Side-chain substitutions in a minibinder against Cx9C motif-containing protein 4

A surface that mixes hydrocarbon, polar and charged side chains poses a problem of balance: a binder has to cover the nonpolar parts, compensate polar groups for the water they lose, and do both without crowding. The target here, Cx9C motif-containing protein 4 from Bdelloidea, presents such a surface across helices and loops.

Target sequence, possibly one domain of the protein: MTEDNDQQKEFCQKFACELQTCLDKHTYNQDKCEKVLNKLKQCCLEHGAQSPVVCSGFPTSKSSSSK

Starting design, a helical minibinder of 83 residues: SPSEIELEKLREENAAANQIAIGKAESYSELSKEVMRVAKKAVPKQRKAEKEGDIEKLIEVIKEEIRRNKEIIAEIKALEAAQ

This is the structural model for those sequences.
Amino acid sequence: MTEDNDQQKEFCQKFACELQTCLDKHTYNQDKCEKVLNKLKQCCLEHGAQSPVVCSGFPTSKSSSSK
Amino acid sequence: SPSEIELEKLREENAAANQIAIGKAESYSELSKEVMRVAKKAVPKQRKAEKEGDIEKLIEVIKEEIRRNKEIIAEIKALEAAQ
């Protein structure tokens, strides 16, 4: 067992927090937080298996994504 | 301080609940609008509590946002189950 805690750690949680901070700052104006949202989406593509809760609503494409 | 520790913990929970709700609601345009409505109602309350330095009010506002987002997530899960 590689994980030592119950966290099943949401590897992408830090990007979720960053996006939340941005959305709060801009009163949920998604256009101003597009870069941060893309960071979370990219994390979910690369590490979605390690972040099943946070990434559950995003595409976690198994094959190559657009680069 | 204990209140600051609790606040940090709730901010993590809130970020997760928001992103789960946003992600799951993307397939449902009306629910996506509701996620935004909940968040936009919470922002001014958070800003007021921060300006006043009222950590306990901040905690209360964030807990309410988490609660409402979990309701939206449950609604989406019910829609998924109906299929």

All structures and outcomes here are computed predictions, with no measured affinities behind them. Each mutant is made from, and compared with, the best design so far, called the working design. Substitutions are always in the binder.

For the R47D mutant, the predicted binding affinity holds steady. The starting design has no reliably modelled position on the target, and the aspartate, in binder helix 2, finds no lasting partner there. The starting design remains the working design.

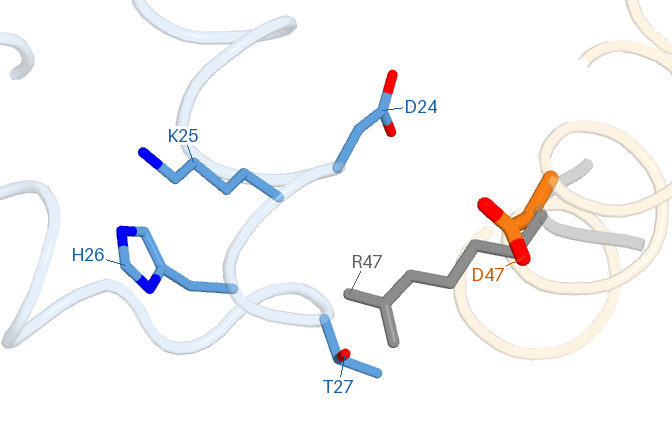
R47D with target D24, K25, H26 and T27, showing the old side chain in gray, the new one in orange and target residues in blue. Each close-up shows one of several predicted models, with close polar atoms joined by dashes; some don't hold up in repeat predictions, and the text doesn't count them.

Against the target, the E12Y form is predicted to perform on a par with the working design. The tyrosine, in helix 1, lies against target Q13 and C17 and has a backbone hydrogen bond with Q13. These contacts bring no evident benefit, and E12 stays.

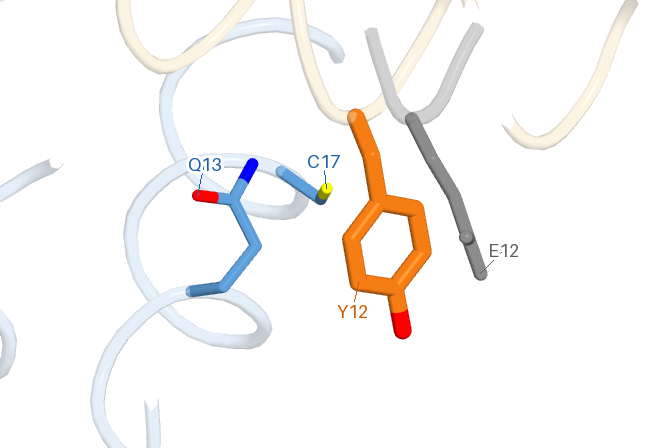
E12Y with target Q13 and C17.

The modelled complex with the binder bearing A39G is likely far tighter than with the working design. The binder now takes a well-defined position, with G39 of helix 2 just grazing target Y28. Glycine has no side chain to offer, so the probable explanation is that removing the alanine methyl makes room for the tyrosine ring. A39G is carried forward.

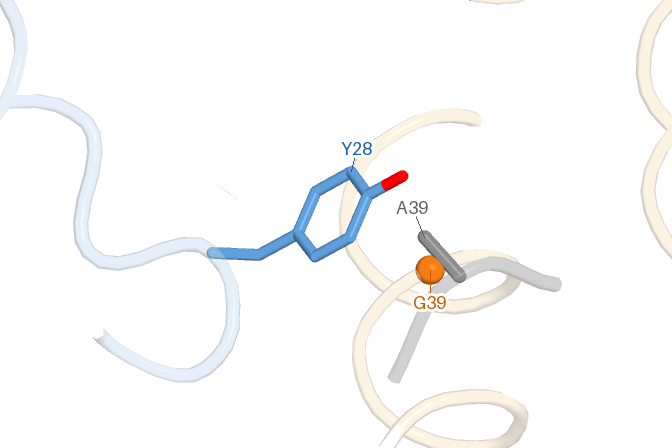
A39G with target Y28.

Once K40F+R47M is made, the predicted interaction with the target is severely undermined. In helix 2 of the working design, K40 rests against target Y28, while R47 hydrogen-bonds to target T27 and the backbone of D24 and K25. With both positive side chains replaced by hydrophobic ones, the binder no longer docks convincingly. The loss cannot be assigned to either substitution alone, and neither is kept.

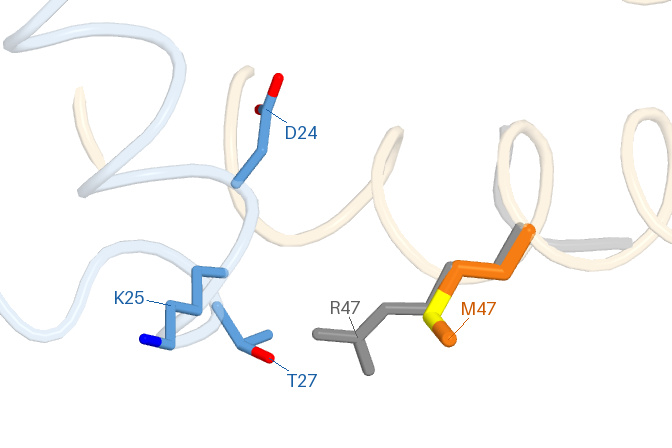
R47M, with the mutant laid onto the working design's pose, beside target D24, K25 and T27.

The V43N mutant is expected to bind the target less tightly than the working design. V43, in helix 2, sits against target T27 and Y28. Asparagine trades that packing for a hydrogen bond to the backbone of target D24. Elsewhere, binder K24 gains contact with target G57, while binder E12, A15 and I20 lose contacts with target Q13, A16 and V53, respectively. A polar amide seems a poor replacement for hydrocarbon beside the aromatic ring, and V43 stays.

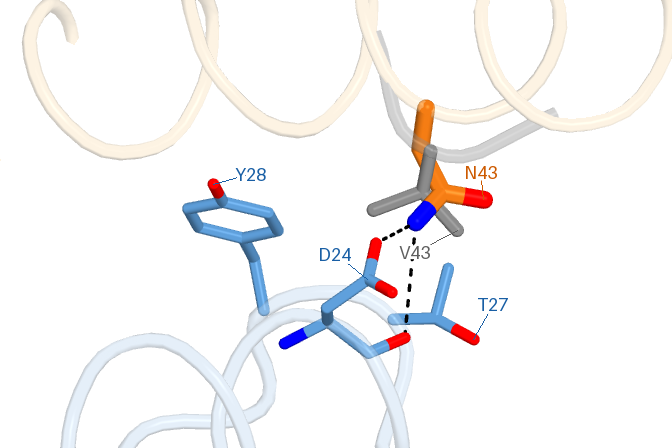
V43N with target D24, T27 and Y28.

When A16I+I20V is introduced, the computed complex is tighter. In helix 1, the larger I16 packs against target Q13 and V54, which alanine scarcely reaches. The smaller V20 gives up isoleucine's packing on target V53 and V54 and only brushes that loop. Binder E12 loses its backbone hydrogen bond with target Q13, and binder A15 leaves target A16. Better filling at position 16 may outweigh these losses, though its effect is not isolated. Both substitutions are carried forward.

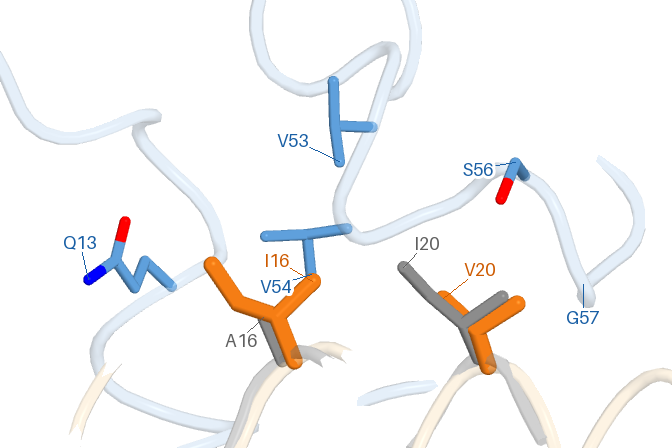
A16I+I20V with target Q13, V53, V54, S56 and G57.

For the R47E mutant, the computed affinity is essentially unchanged. Arginine donates hydrogen bonds to the backbone of target D24 and K25, whereas glutamate makes no persistent contact. Since even a charge reversal is tolerated, those bonds appear to add little, perhaps because water serves the backbone equally well. R47 stays.

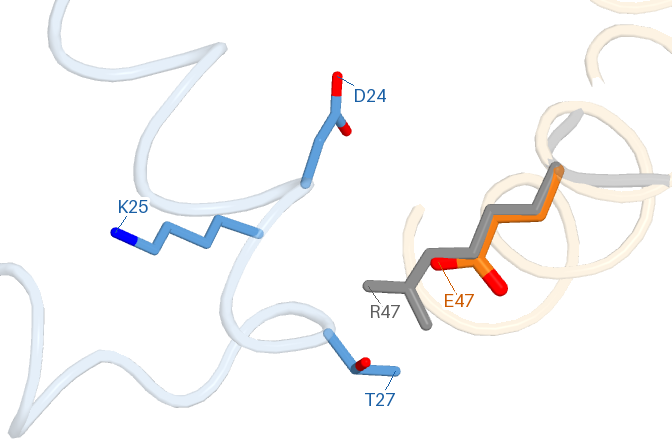
R47E with target D24, K25 and T27.

The A15V+I22S form is predicted to perform far worse against the target than the working design. In helix 1, V15 keeps alanine's contacts with target C17 and Q20 and adds target A16, while S22 loses isoleucine's faint contact with target L23 and Q30. Binder V20 gains packing on target V53, but binder I16 leaves target V54, binder M36 leaves target Q30, and binder N18 loses its hydrogen bond to target Q20. Crowding at position 15, lost hydrocarbon at 22, or both could be responsible. The pair is dropped.

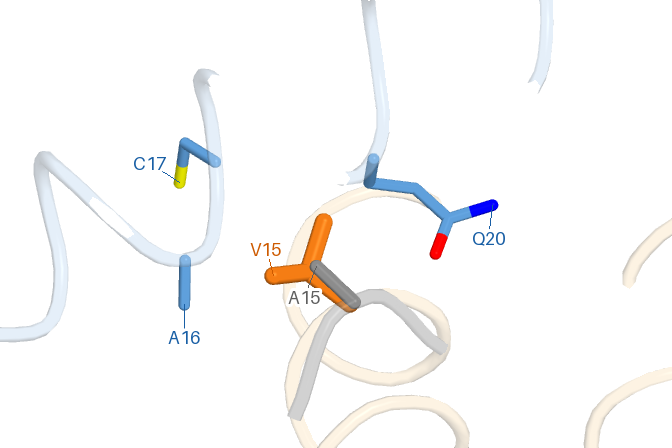
A15V with target A16, C17 and Q20.

With I22L in the binder, the modelled complex is likely no different in strength from that of the working design. Leucine, like isoleucine, only skims target L23 and Q30. The two are equal in size and similarly hydrophobic, and so light a contact probably cannot distinguish their branching. I22 stays.

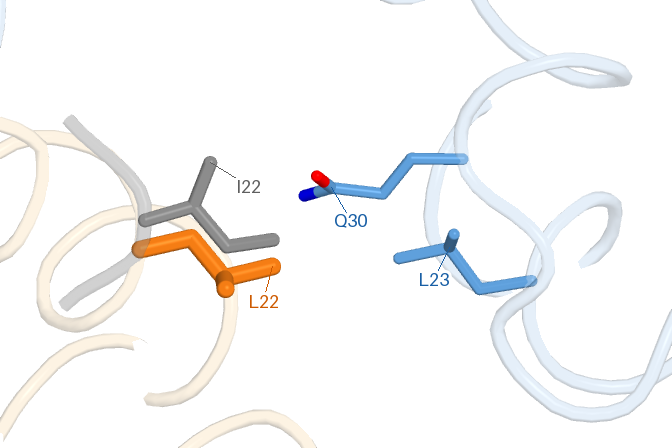
I22L with target L23 and Q30.

Once E65Y is made, the predicted interaction is weakened. E65 reaches from helix 3 to hydrogen-bond with target Y28. Tyrosine also makes such a bond, but binder M36 loses its packing on target Q30. The contacts do not clearly explain the decline, although a carboxylate is generally a stronger acceptor than a phenol and takes less room. E65 stays.

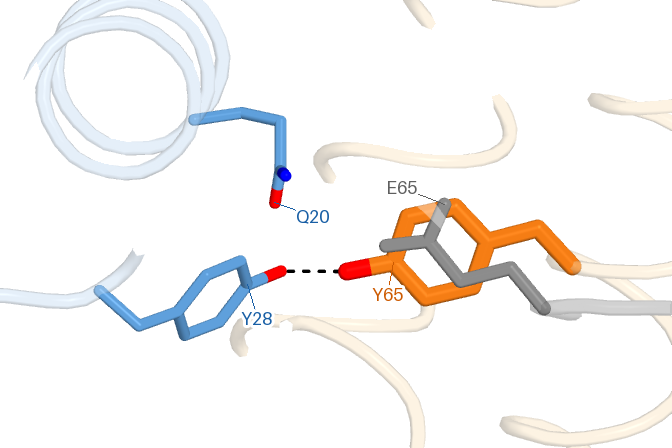
E65Y with target Q20 and Y28.

The R47K mutant is expected to bind about as well as the working design. Lysine keeps the positive charge but only grazes target D24, without arginine's hydrogen bonds to the target backbone. Binder M36 again leaves target Q30, here at no apparent cost, which suggests that this contact alone does not explain the E65Y result. The working design is unchanged.

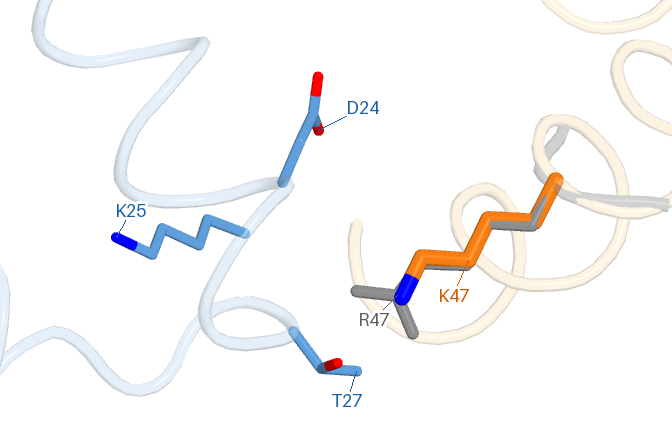
R47K with target D24, K25 and T27.

When E12M is introduced, the computed complex is weaker. Binder E12 forms a salt bridge with target K9, though it also lies near the like charge of target D6. Methionine instead leans on target Q13 and C17. Binder A15 loses contact with target C17, and binder K24 gains a backbone-to-backbone hydrogen bond with target G57. In a well-docked binder, the charge pair seems worth more than the replacement packing. E12 stays.

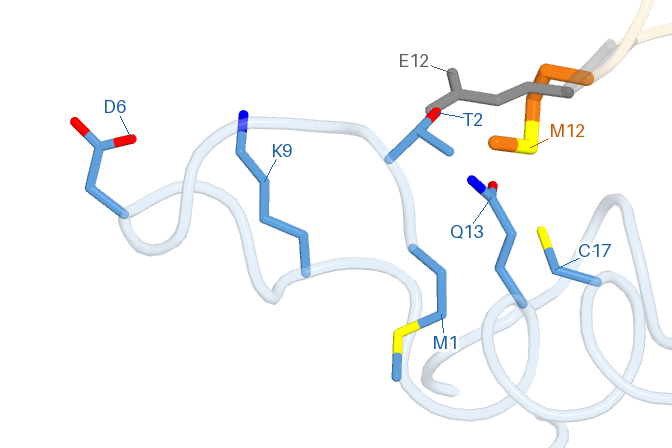
E12M with target M1, T2, D6, K9, Q13 and C17.

For the K40Y mutant, the predicted affinity stays level. Lysine lies against target Y28, and tyrosine lies against the neighbouring T27 instead. One packing contact apparently stands in for the other, and the positive charge seems dispensable. K40 stays.

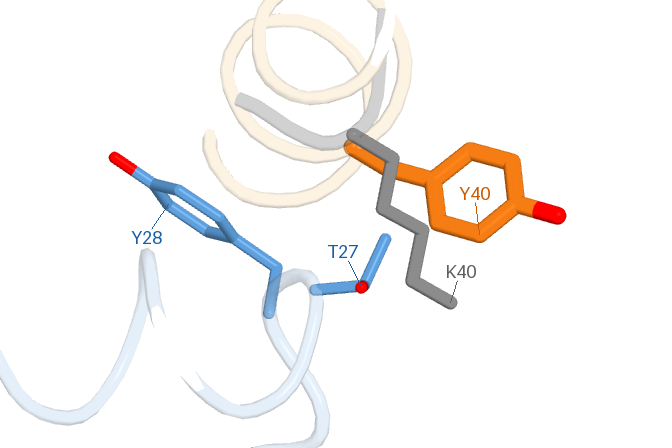
K40Y with target T27 and Y28.

Against the target, the G39L form is computed to perform far worse than the working design. Leucine packs directly against target Y28, which glycine hardly meets, but that tyrosine loses both its packing with binder N18 and its hydrogen bond with binder E65. Together with A39G, this suggests that a side chain at position 39 keeps the ring from settling among its other partners. G39 stays.

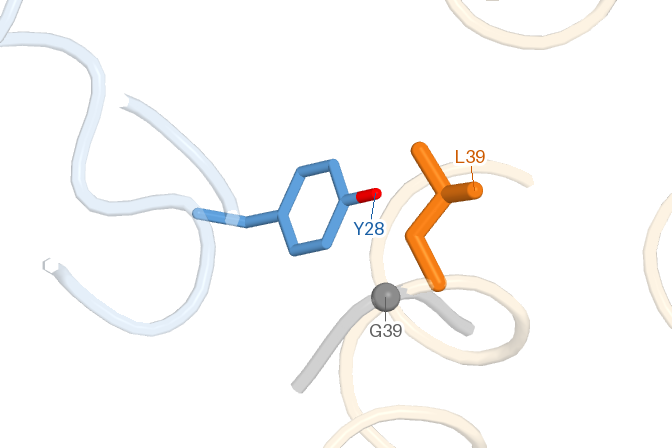
G39L with target Y28.

The modelled complex with the binder bearing E12S+A15H is likely looser than with the working design. Serine loses the salt bridge to target K9, and histidine touches target Q20 but no longer C17. Binder I16 and Q19 lose packing on target V54 and L40, respectively. New hydrogen bonds from binder Q19 and K24 to the backbone of target A16 and G57 evidently do not compensate. The lost charge pair fits the E12M result, but the bulky histidine may also contribute. Neither substitution is kept.

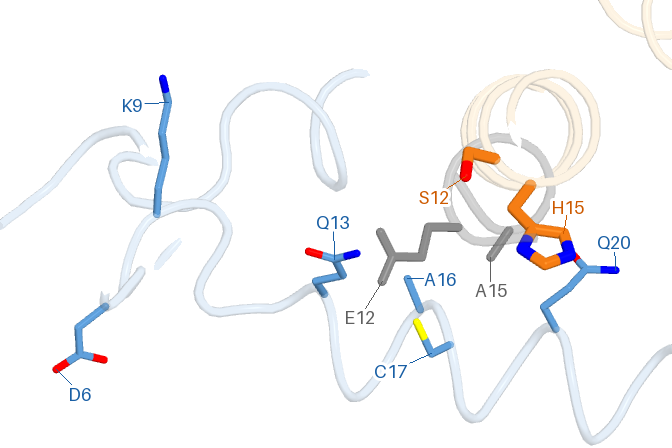
E12S+A15H with target D6, K9, Q13, A16, C17 and Q20.

Once A15G+K40Y is made, the predicted interaction is greatly weakened. Glycine gives up alanine's packing on target C17 and is left just brushing Q20. Position 40 shifts from target Y28 to T27, and binder E12 loses its salt bridge with target K9. Because K40Y alone is neutral, A15G is the likely cause: it removes a contacting methyl group and may also make helix 1 more flexible. The pair is dropped.

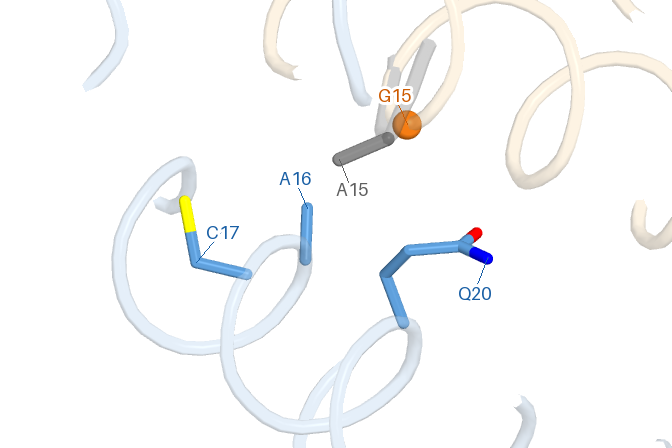
A15G with target A16, C17 and Q20.

The R47Y mutant is expected to bind as well as the working design. The hydrogen bonds to the backbone of target D24 and K25 disappear and tyrosine finds no stable partner, while binder K40 picks up contact with target T27. Position 47 again looks indifferent to side-chain chemistry, and R47 stays.

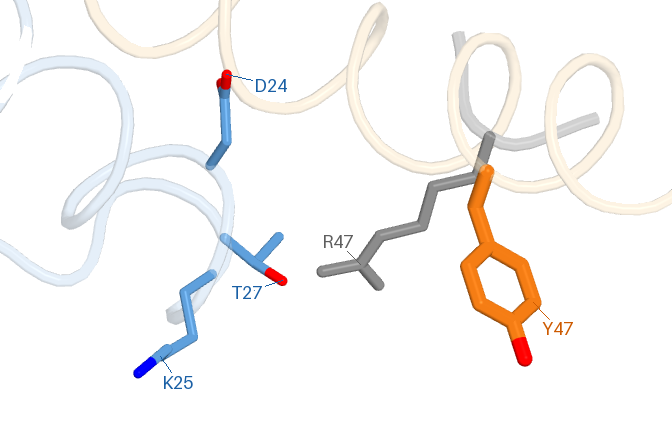
R47Y with target D24, K25 and T27.

When Q19A is introduced, the computed complex is far tighter. The glutamine in helix 1 contacts target A16, L19, L40 and F58, all nonpolar, whereas alanine touches only target A16. Fewer contacts thus go with a better result. Plausibly, alanine avoids the cost of burying a polar amide against hydrocarbon, lets the helix sit closer, and favors helical structure itself. Q19A is carried forward.

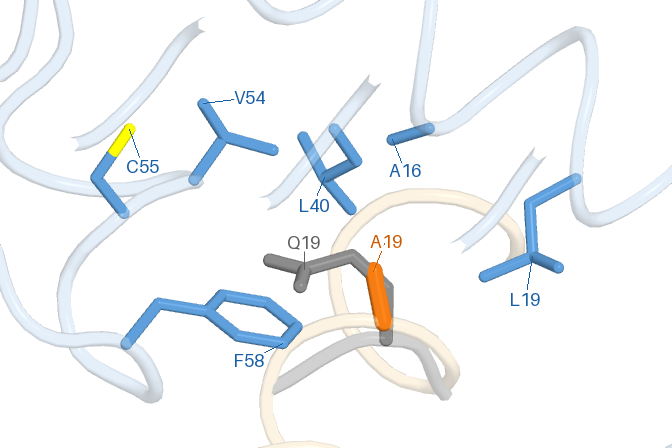
Q19A with target A16, L19, L40, V54, C55 and F58.

The best design overall carries A16I+Q19A+I20V+A39G. It is predicted to bind far better than the starting design, and its interface is modelled with confidence.

Final sequence: SPSEIELEKLREENAIANAVAIGKAESYSELSKEVMRVGKKAVPKQRKAEKEGDIEKLIEVIKEEIRRNKEIIAEIKALEAAQ

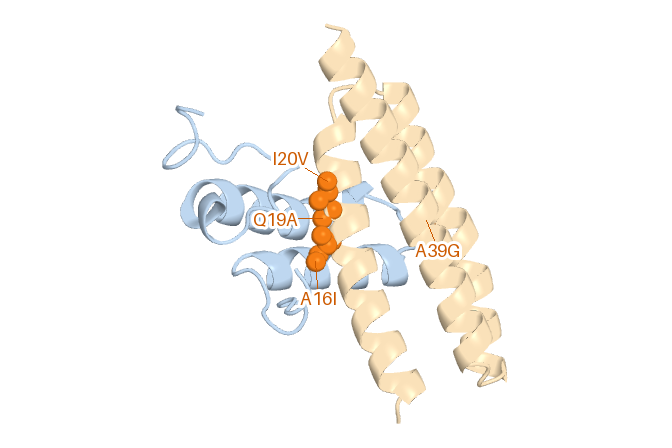
The whole final complex, with the target in pale blue, the binder in pale orange and the side chains that differ from the start as orange spheres.

The predictions favor a binder that makes room for target Y28 and surrounds it from all three helices. Glycine at binder position 39 appears to supply the space, while M36, K40 and V43 pack against the tyrosine, and N18 and E65 hydrogen-bond to it. Valine is preferred to asparagine at 43, and glutamate to tyrosine at 65. N18 and M36 are never varied, so their roles rest on modelled contacts alone.

Along helix 1, the predictions favor nonpolar side chains of matched size: alanine at 15 against target C17 and Q20, alanine at 19 against target A16, and the pair I16 and V20 against target V54. Binder I22 meets target L37 in the final complex, and leucine is tolerated there in the earlier background. Acidic residues flank this strip, with binder E12 pairing with target K9 and the untested E26 with target K41. Position 47 accepts varied single substitutions despite its hydrogen bonds, and position 40 accepts tyrosine.

The predictions disfavor a side chain at 39, glutamine at 19, loss of the charge pair at 12, and the combination K40F+R47M. Replacing A15 with something larger or smaller also looks risky, although that evidence comes only from double mutants. On this surface, the modelled binding gains more from a close, uncrowded fit than from additional contacts.